Q: The target is the BrnT family toxin from Coraliomargarita sinensis, and the binder is a 94-residue minibinder.
Target sequence: MYGDYEWHEPKNTLNRKKHGIDFREAVSVFDDERVMFFHDEKHSTTEDRFYAVGRMANGEIITVRFTMRERVRIFGANKVRKHRKYYEGETAY
Starting binder: QLDSKYSIAYYRLQGIAFRFEVKYGRLKRELDATDDEERRREIREEIFESFDKTKERIEELISESPEDDDILREAADNFFKEINYLFEKIILLQ

Structure prediction before any mutation:
């Protein structure tokens, strides 16, 4: 269902310590049919940077930060309250 | 971001497109690397099914969105053109 992913393991280790999220699990957001995809123009200087907002297999809504190289290169994953609100929409019925 | 000119639906459209591109890329690489005609046929069928499902998902998203969201509709039209181009390439290379 998803393509090849890559990352620097030291960044994954730091992400686990800081945010409690392992990149191996974070990539499951790309299996989410409702995933939202954003181009991060502000931080896209020498290469384009993106982030996805989606639901992990464990049910948590997270933000995954990545670049597009030969593979999808993950460099961050964490919870962002504002992005969860985007994902859930503005409608409260 | 909600203060942008893009709707939430636009970002969902980009997610649909990204998931399609990843899946298509994987299937195309497998197709190019496989000599077994039965397996090649199965891969082509998966690609065509992915085209159909992606178009259906985009059409559903559009139907649930305001008709005056021109940015969303232009983005969807552009992606439909890309899918049709890829479809023709797969057909013509058979």
């Amino acid at each position: 269902m998803y393509g090849d992913y890559e990352w620097h393991e030291p960044k994954n280790t730091l992400n686990r310590k800081k945010h409690g999220i392992d990149f191996r699990e974070a990539v499951s957001v790309f299996d989410d049919e409702r995933v939202m995809f954003f181009h991060d123009e502000k931080h896209s200087t020498t290469e384009d940077r993106f982030y996805a907002v989606g639901r992990m297999a464990n049910g948590e809504i997270i933000t995954v930060r990545f670049t597009m190289r030969e593979r999808v290169r993950i460099f961050g994953a964490n919870k962002v309250r504002k992005h969860r609100k985007y994902y859930e929409g503005e409608t409260a019925y | 971001q909600l203060d942008s000119k893009y709707s939430i639906a636009y970002y969902r459209l980009q997610g649909i497109a990204f998931r399609f591109e990843v899946k298509y890329g994987r299937l195309k690489r497998e197709l190019d690397a496989t000599d077994d005609e039965e397996r090649r046929r199965e891969i082509r069928e998966e690609i065509f099914e992915s085209f159909d499902k992606t178009k259906e998902r985009i059409e559903e998203l559009i139907s649930e969105s305001p008709e005056d969201d021109d940015i969303l509709r232009e983005a969807a039209d552009n992606f439909f053109k890309e899918i049709n181009y890829l479809f023709e390439k797969i057909i013509l290379l058979q």
No experimental measurements lie behind this discussion; structures and binding effects alike are computational predictions. The first candidate combines L2 to P, Y11 to W and Q14 to L. What do those residues touch at the start?

A: L2, in the binder's leading loop, rests on target Y86. Y11 and Q14 are in helix 1: Y11 covers target M36 and F38 and shares a backbone-to-backbone hydrogen bond with F37, while Q14 also lies against F37. The candidate is computed to be strongly unfavorable, so the start remains the current lead. Its modelled complex is too uncertain to read new contacts, and the three effects can't be separated.

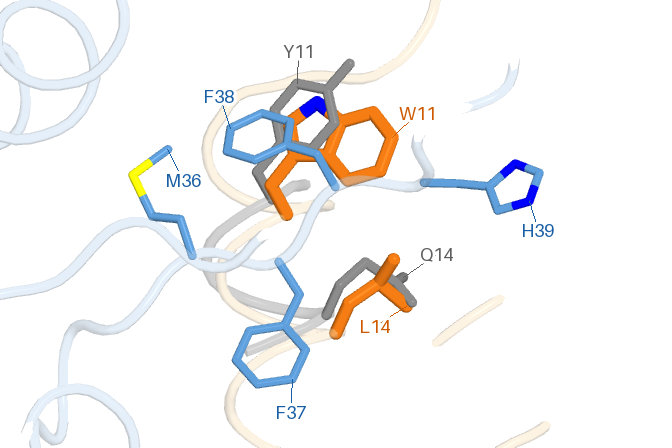
Close-up of Y11 to W and Q14 to L near target M36, F37, F38 and H39, with old side chains gray, new ones orange and target residues blue. Dashes in these pictures mark polar contacts in a single prediction; a bond that most other predictions lack is treated as absent in the text.

Q: Next, from the same start: L2 to I, R12 to W and R19 to H.

A: L2 touches target Y86. R12, in helix 1, lies along target R34 and M36, with its positive charge close to that of R34. R19, further along the helix, hydrogen-bonds to the backbone of target F30 and lies over D32, E33 and V35. Predicted affinity falls sharply, and the start stays in the lead. Again the model doesn't settle on a reliable pose. Removing the like charge at position 12 isn't enough to rescue this set.

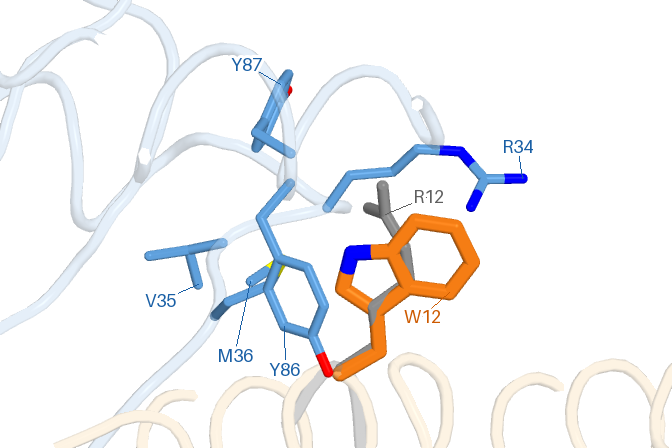
Close-up of R12 to W, with target R34, V35, M36, Y86 and Y87.

Q: Now Q1 to D, Q14 to L and R19 to L, still on the starting design.

A: Q1 makes only slight contact with target K82. Q14 lies on target F37, and R19 has the F30 backbone bond and neighbors just described. This candidate outperforms the start in silico and becomes the current lead. L14 keeps its place on F37, and L19 now nestles against F30 and V35, without the hydrogen bond. D1 grazes K82 and Y86. The binder also shifts, costing R12 its M36 contact and R29 its salt bridge with target D4. A likely reason for the net gain is that nonpolar leucines suit this greasy surface better than the polar side chains did.

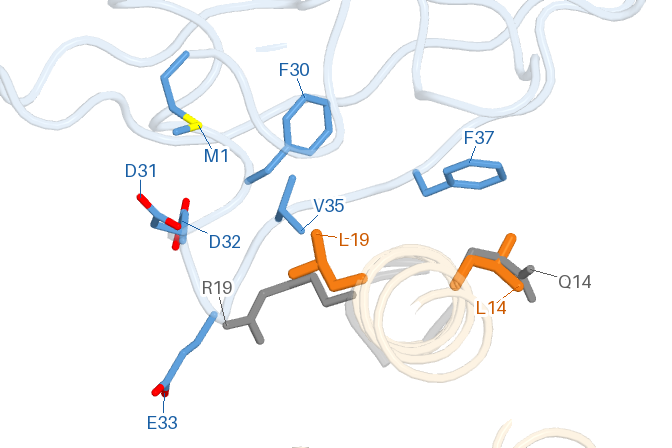
Close-up of R19 to L and Q14 to L, with target M1, F30, D31, D32, E33, V35 and F37.

Q: On that new lead, try L2 to I, R12 to W and F18 to I.

A: L2 now touches target F38 and Y86. R12 forms a salt bridge with target E90, hydrogen-bonds to the backbone of Y87, and still sits near R34. F18, in helix 1, fills a pocket of target F30, F37, F66, M68 and V72. The result is a large predicted loss, so the lead is unchanged. No dependable pose emerges. One plausible factor is that tryptophan has no charge with which to pair with E90.

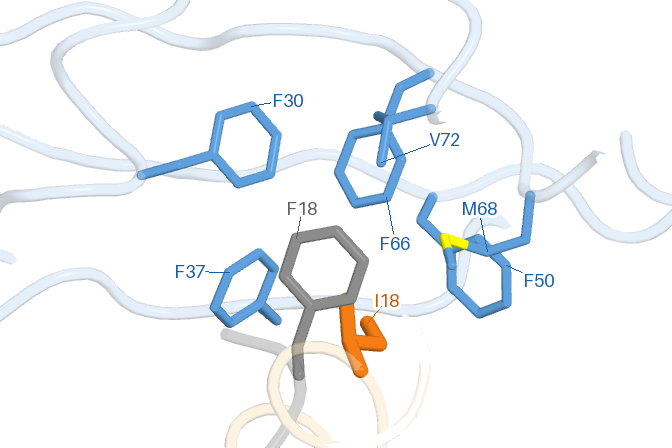
Close-up of F18 to I, with target F30, F37, F50, F66, M68 and V72.

Q: What about V22 to I, G25 to N and E64 to S?

A: V22, in helix 1, lies against target D4 and V72. G25 has no lasting contact with the target, and E64, in helix 2, forms a salt bridge with target R34. Predicted affinity is essentially unchanged, and the candidate isn't adopted. I22 keeps both of V22's contacts, N25 finds none, and S64 loses the salt bridge, while R12 regains M36. Perhaps the lost charge pair is offset elsewhere, but the set can't show that.

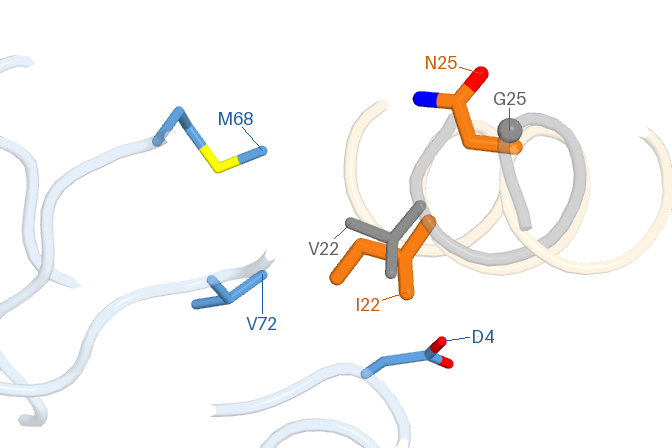
Close-up of V22 to I and G25 to N, with target D4, M68 and V72.

Q: And L14 to A, R26 to K and E64 to M?

A: L14 covers target F37, R26 forms a salt bridge with target D4, and E64 forms one with R34. The candidate underperforms in silico, plainly though not drastically, and the lead stands. A14 still reaches F37, K26 touches D4 without the salt bridge, and M64 moves onto target Y93. R29 does gain a salt bridge with D4. Alanine's smaller nonpolar surface may contribute to the loss, alongside the two broken charge pairs.

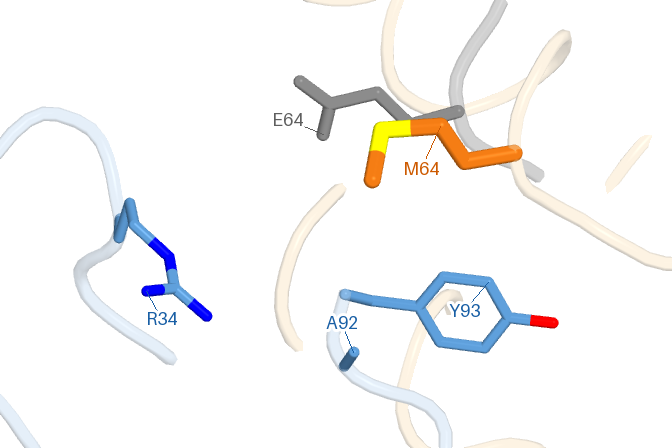
Close-up of E64 to M, with target R34, A92 and Y93.

Q: Take Y11 to W, G25 to N and I58 to V.

A: Y11 holds target M36 and F38 plus the backbone bond with F37. G25 and I58, the latter in helix 2, have no steady target contact. The mutations are computed to be highly unfavorable together, and the lead doesn't move. Yet W11 preserves every one of Y11's contacts, and R29 even gains a salt bridge with target D4. The contacts don't explain this result.

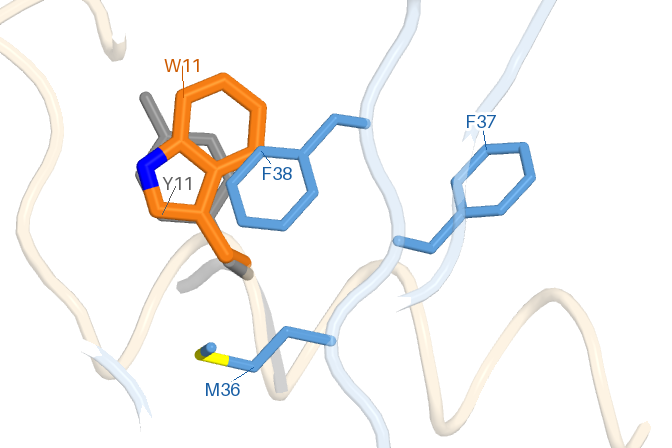
Close-up of Y11 to W, with target M36, F37 and F38.

Q: Then I8 to L, V22 to I and G25 to N.

A: I8, in helix 1, touches target M36, Y86 and E90; V22 lies on D4 and V72; G25 is free of the target. Here there is a predicted gain, and this candidate becomes the current lead. L8 keeps M36 and Y86 but exchanges E90 for G89. I22 holds V22's contacts, and N25 still makes none. R12 regains M36 and R29 regains its salt bridge with D4. Nonpolar side chains at 8 and 22 fit their largely nonpolar neighbors, though no single mutation can claim the gain.

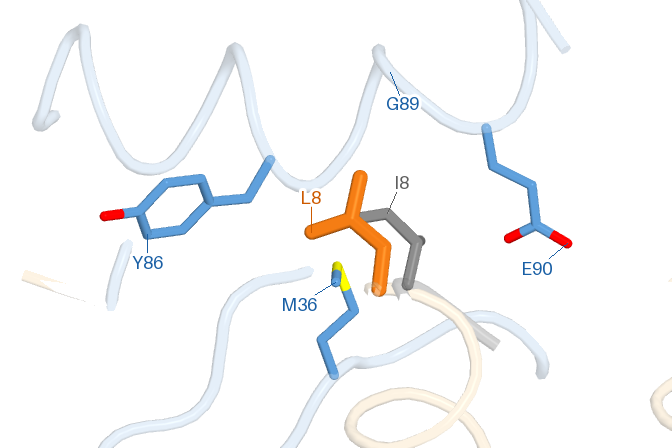
Close-up of I8 to L, with target M36, Y86, G89 and E90.

Q: From there, L8 back to I, F18 to V and R57 to A?

A: L8 touches target M36, Y86 and G89, F18 fills its five-residue pocket, and R57, in helix 2, lies against target E33. Predicted affinity drops heavily, so all three are left out. I8 only brushes E90, V18 keeps F37 and F66 but loses F30, M68 and V72, and A57 touches nothing. D1 also loses a salt bridge with target K82. Valine is probably too small to fill the space phenylalanine occupied, though the other changes may matter too.

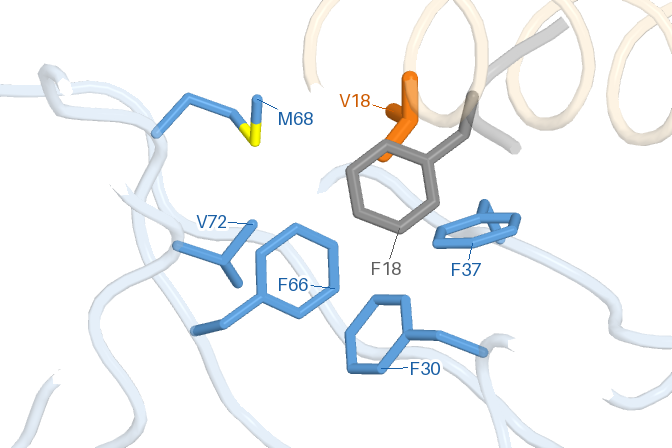
Close-up of F18 to V, with target F30, F37, F66, M68 and V72.

Q: Consider L2 to D, L8 to F and I22 to H.

A: L2 sits on target F38 and Y86, L8 on M36, Y86 and G89, and I22 on D4 and V72. Together the mutations bring a severe predicted loss, and the lead is retained. D2 loses its target contacts. F8 keeps L8's and adds E90, while H22 adds R71 and a hydrogen bond to the backbone of D4. Elsewhere, L14 comes off F37 and R29 loses D4. A charged aspartate is a poor match for the aromatic spot leucine covered, which may be part of the cause.

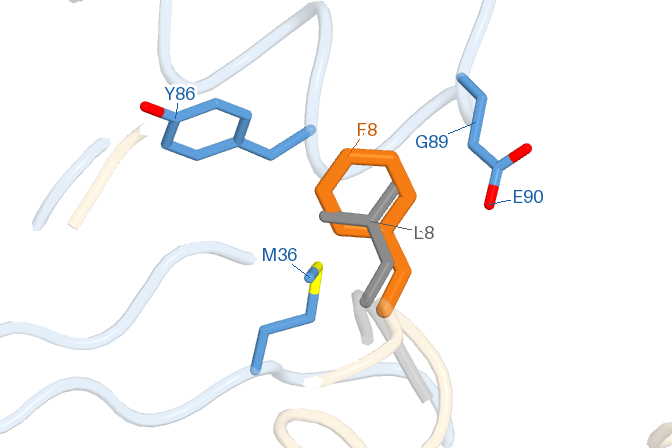
Close-up of L8 to F, with target M36, Y86, G89 and E90.

Q: How about D1 to M, L2 to M and I22 to K?

A: D1 pairs with target K82, L2 covers F38 and Y86, and I22 lies on D4 and V72. This candidate falls far behind the current lead in silico and is dropped. M1 takes up F38 and a new neighbor, Y51, but M2 touches nothing steadily. K22 leaves D4 and V72 for a salt bridge with target D31. That new charge pair apparently doesn't repay the lost contacts, which include some made by L8, F18 and L19.

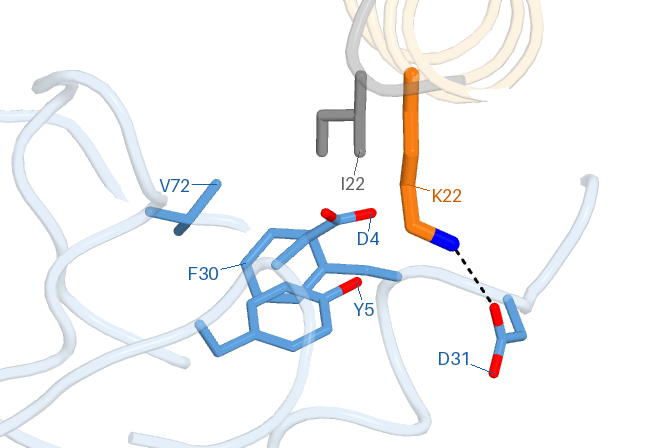
Close-up of I22 to K, with target D4, Y5, F30, D31 and V72.

Q: Try R12 to D, L14 to V and P66 to V.

A: R12 hydrogen-bonds to the backbones of target R34 and Y87 and lies along R34 and M36. L14 is on F37, and P66, in a loop, touches Y93. The outcome is a steep predicted loss, leaving the lead as it was. The pose is too unsure for the new contacts to be read. Aspartate is much shorter than arginine and oppositely charged, so it would be unlikely to replace R12's bonds.

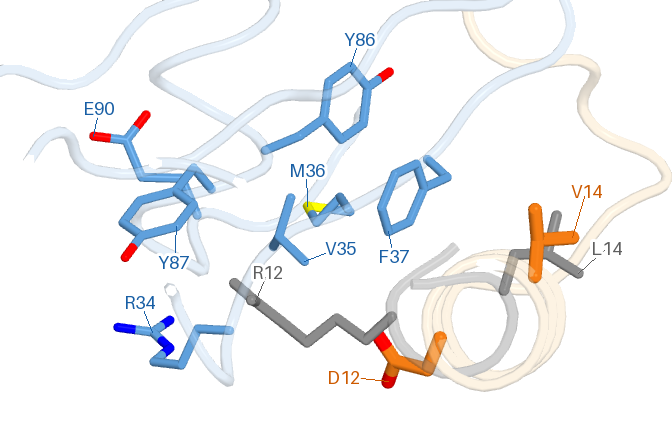
Close-up of R12 to D and L14 to V, with target R34, V35, M36, F37, Y86, Y87 and E90.

Q: Next come D1 to E, L8 to F and Y11 to S.

A: D1 pairs with target K82, L8 covers M36, Y86 and G89, and Y11 covers M36 and F38 beside its backbone bond with F37. Predicted affinity collapses, and none of the three is kept. The binder shifts: E1 merely skims H39, E41 and Y51, F8 retains only Y86, and S11 has just a light touch on F37 and F38. N25 gains a hydrogen bond to the backbone of target E70, but that doesn't compensate. Serine is small and polar, so it probably covers this nonpolar strand poorly.

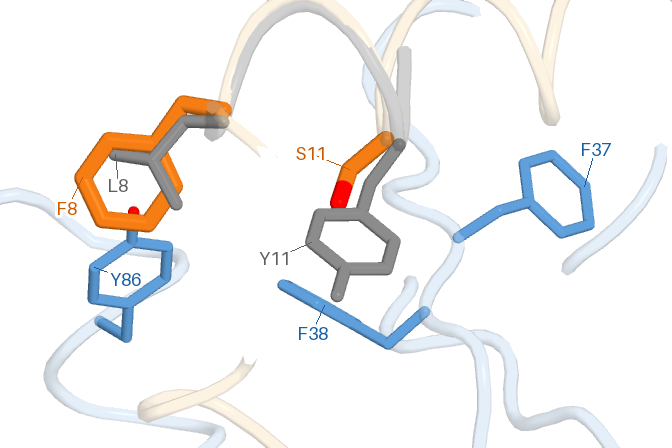
Close-up of L8 to F and Y11 to S, with the old binder laid onto the new pose and target F37, F38 and Y86 shown.

Q: Now Y11 to W, F18 to I and D32 to N.

A: Y11 and F18 have the contacts already described, and D32, in helix 1, has none that last. The candidate outperforms the current lead in silico and replaces it. The binder shifts again. W11 now covers target F38 and H39, while I18 sits among F37, F50, F66 and M68. L14 extends onto F38 and H39, though L8 gives up its contacts and D3 comes near the like-charged E41. N32 remains away from the target. The shifted pose may let both new nonpolar side chains fit, but the credit can't be divided.

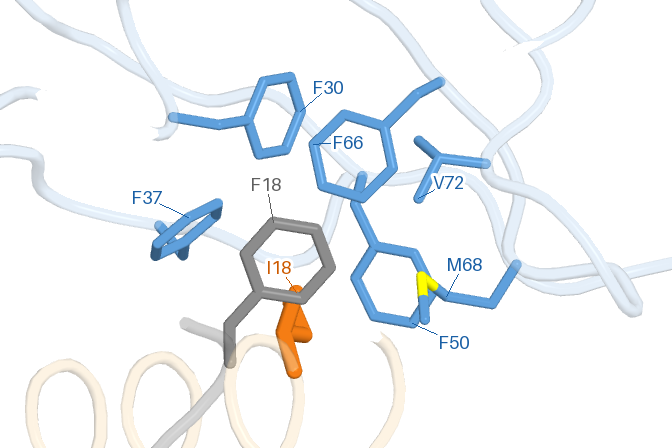
Close-up of F18 to I, with target F30, F37, F50, F66, M68 and V72.

Q: On this lead, what do L2 to P, E45 to D and F80 to L do?

A: L2 touches target F38 and Y86; E45, in helix 2, and F80, in helix 3, have no steady target contact. The prediction barely moves, so the lead keeps its original residues. P2 holds Y86 but loses F38, and D3 is no longer close to E41. Those two changes may roughly cancel.

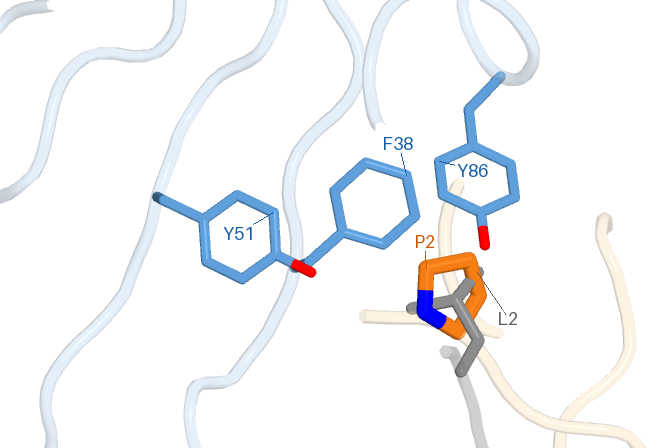
Close-up of L2 to P, with target F38, Y51 and Y86.

Q: And L2 to P with D3 to N and S63 to A?

A: L2 has the same two partners, D3 sits near target E41 with the same negative charge, and S63, in helix 2, is away from the target. Predicted affinity holds level, and the lead is kept. P2 again touches only Y86, N3 makes no lasting contact, and A63 is still uninvolved. Neutral asparagine removes the repulsion, but any benefit is apparently small or offset.

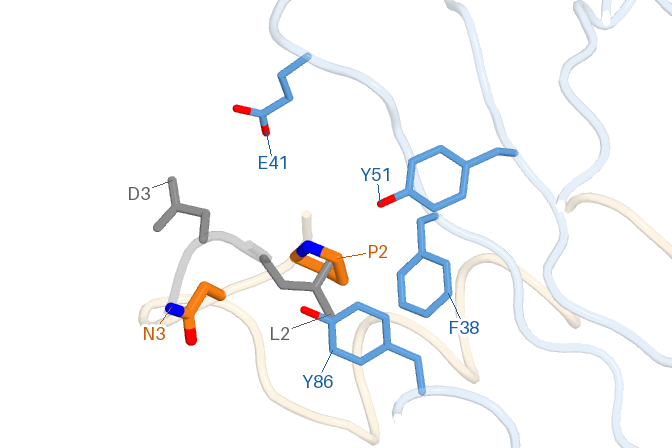
Close-up of L2 to P and D3 to N, with target F38, E41, Y51 and Y86.

Q: Which design is best overall?

A: The candidate with W11, I18 and N32, which also carries D1, L8, L14, L19, I22 and N25. Its predicted gain over the start is large, and its modelled interface is confident.
Final design: DLDSKYSLAYWRLLGIAILFEIKYNRLKRELNATDDEERRREIREEIFESFDKTKERIEELISESPEDDDILREAADNFFKEINYLFEKIILLQ

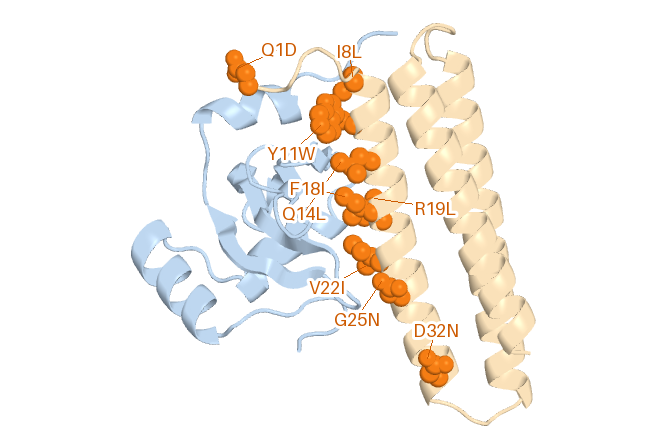
The whole final complex, with the target pale blue, the binder pale orange and the side chains that differ from the start as orange spheres.

Q: So what does this target want from a binder?

A: The predictions favor a nonpolar face on helix 1, laid over the target's strands. Position 14 favors leucine on F37 and its neighbors; the sets with alanine or valine there did worse. Position 18 needs a sizable nonpolar side chain: phenylalanine served the earlier leads and isoleucine the final one, but isoleucine also appeared in a failed set, as did the smaller valine. Position 11 favors an aromatic, with tryptophan succeeding only in the shifted pose. Leucine at 19 and isoleucine at 22 also belong to the final face, while histidine or lysine at 22 came with large losses.

Around that face, charge and polarity have their places. R12 pairs with target E90, R26 with D4, and R29 with D4 and E70, while N25 hydrogen-bonds to the backbone of E70. Both tryptophan and aspartate at 12 appeared only in failed sets. At position 2, leucine or proline is tolerated in the final pose, whereas aspartate and methionine lost contact in sets that failed.

What to avoid, then, is a charge or a small polar residue facing the nonpolar strands, or the loss of the arginines that meet the target's acids. Because mutations were made in groups, these are leanings rather than isolated effects.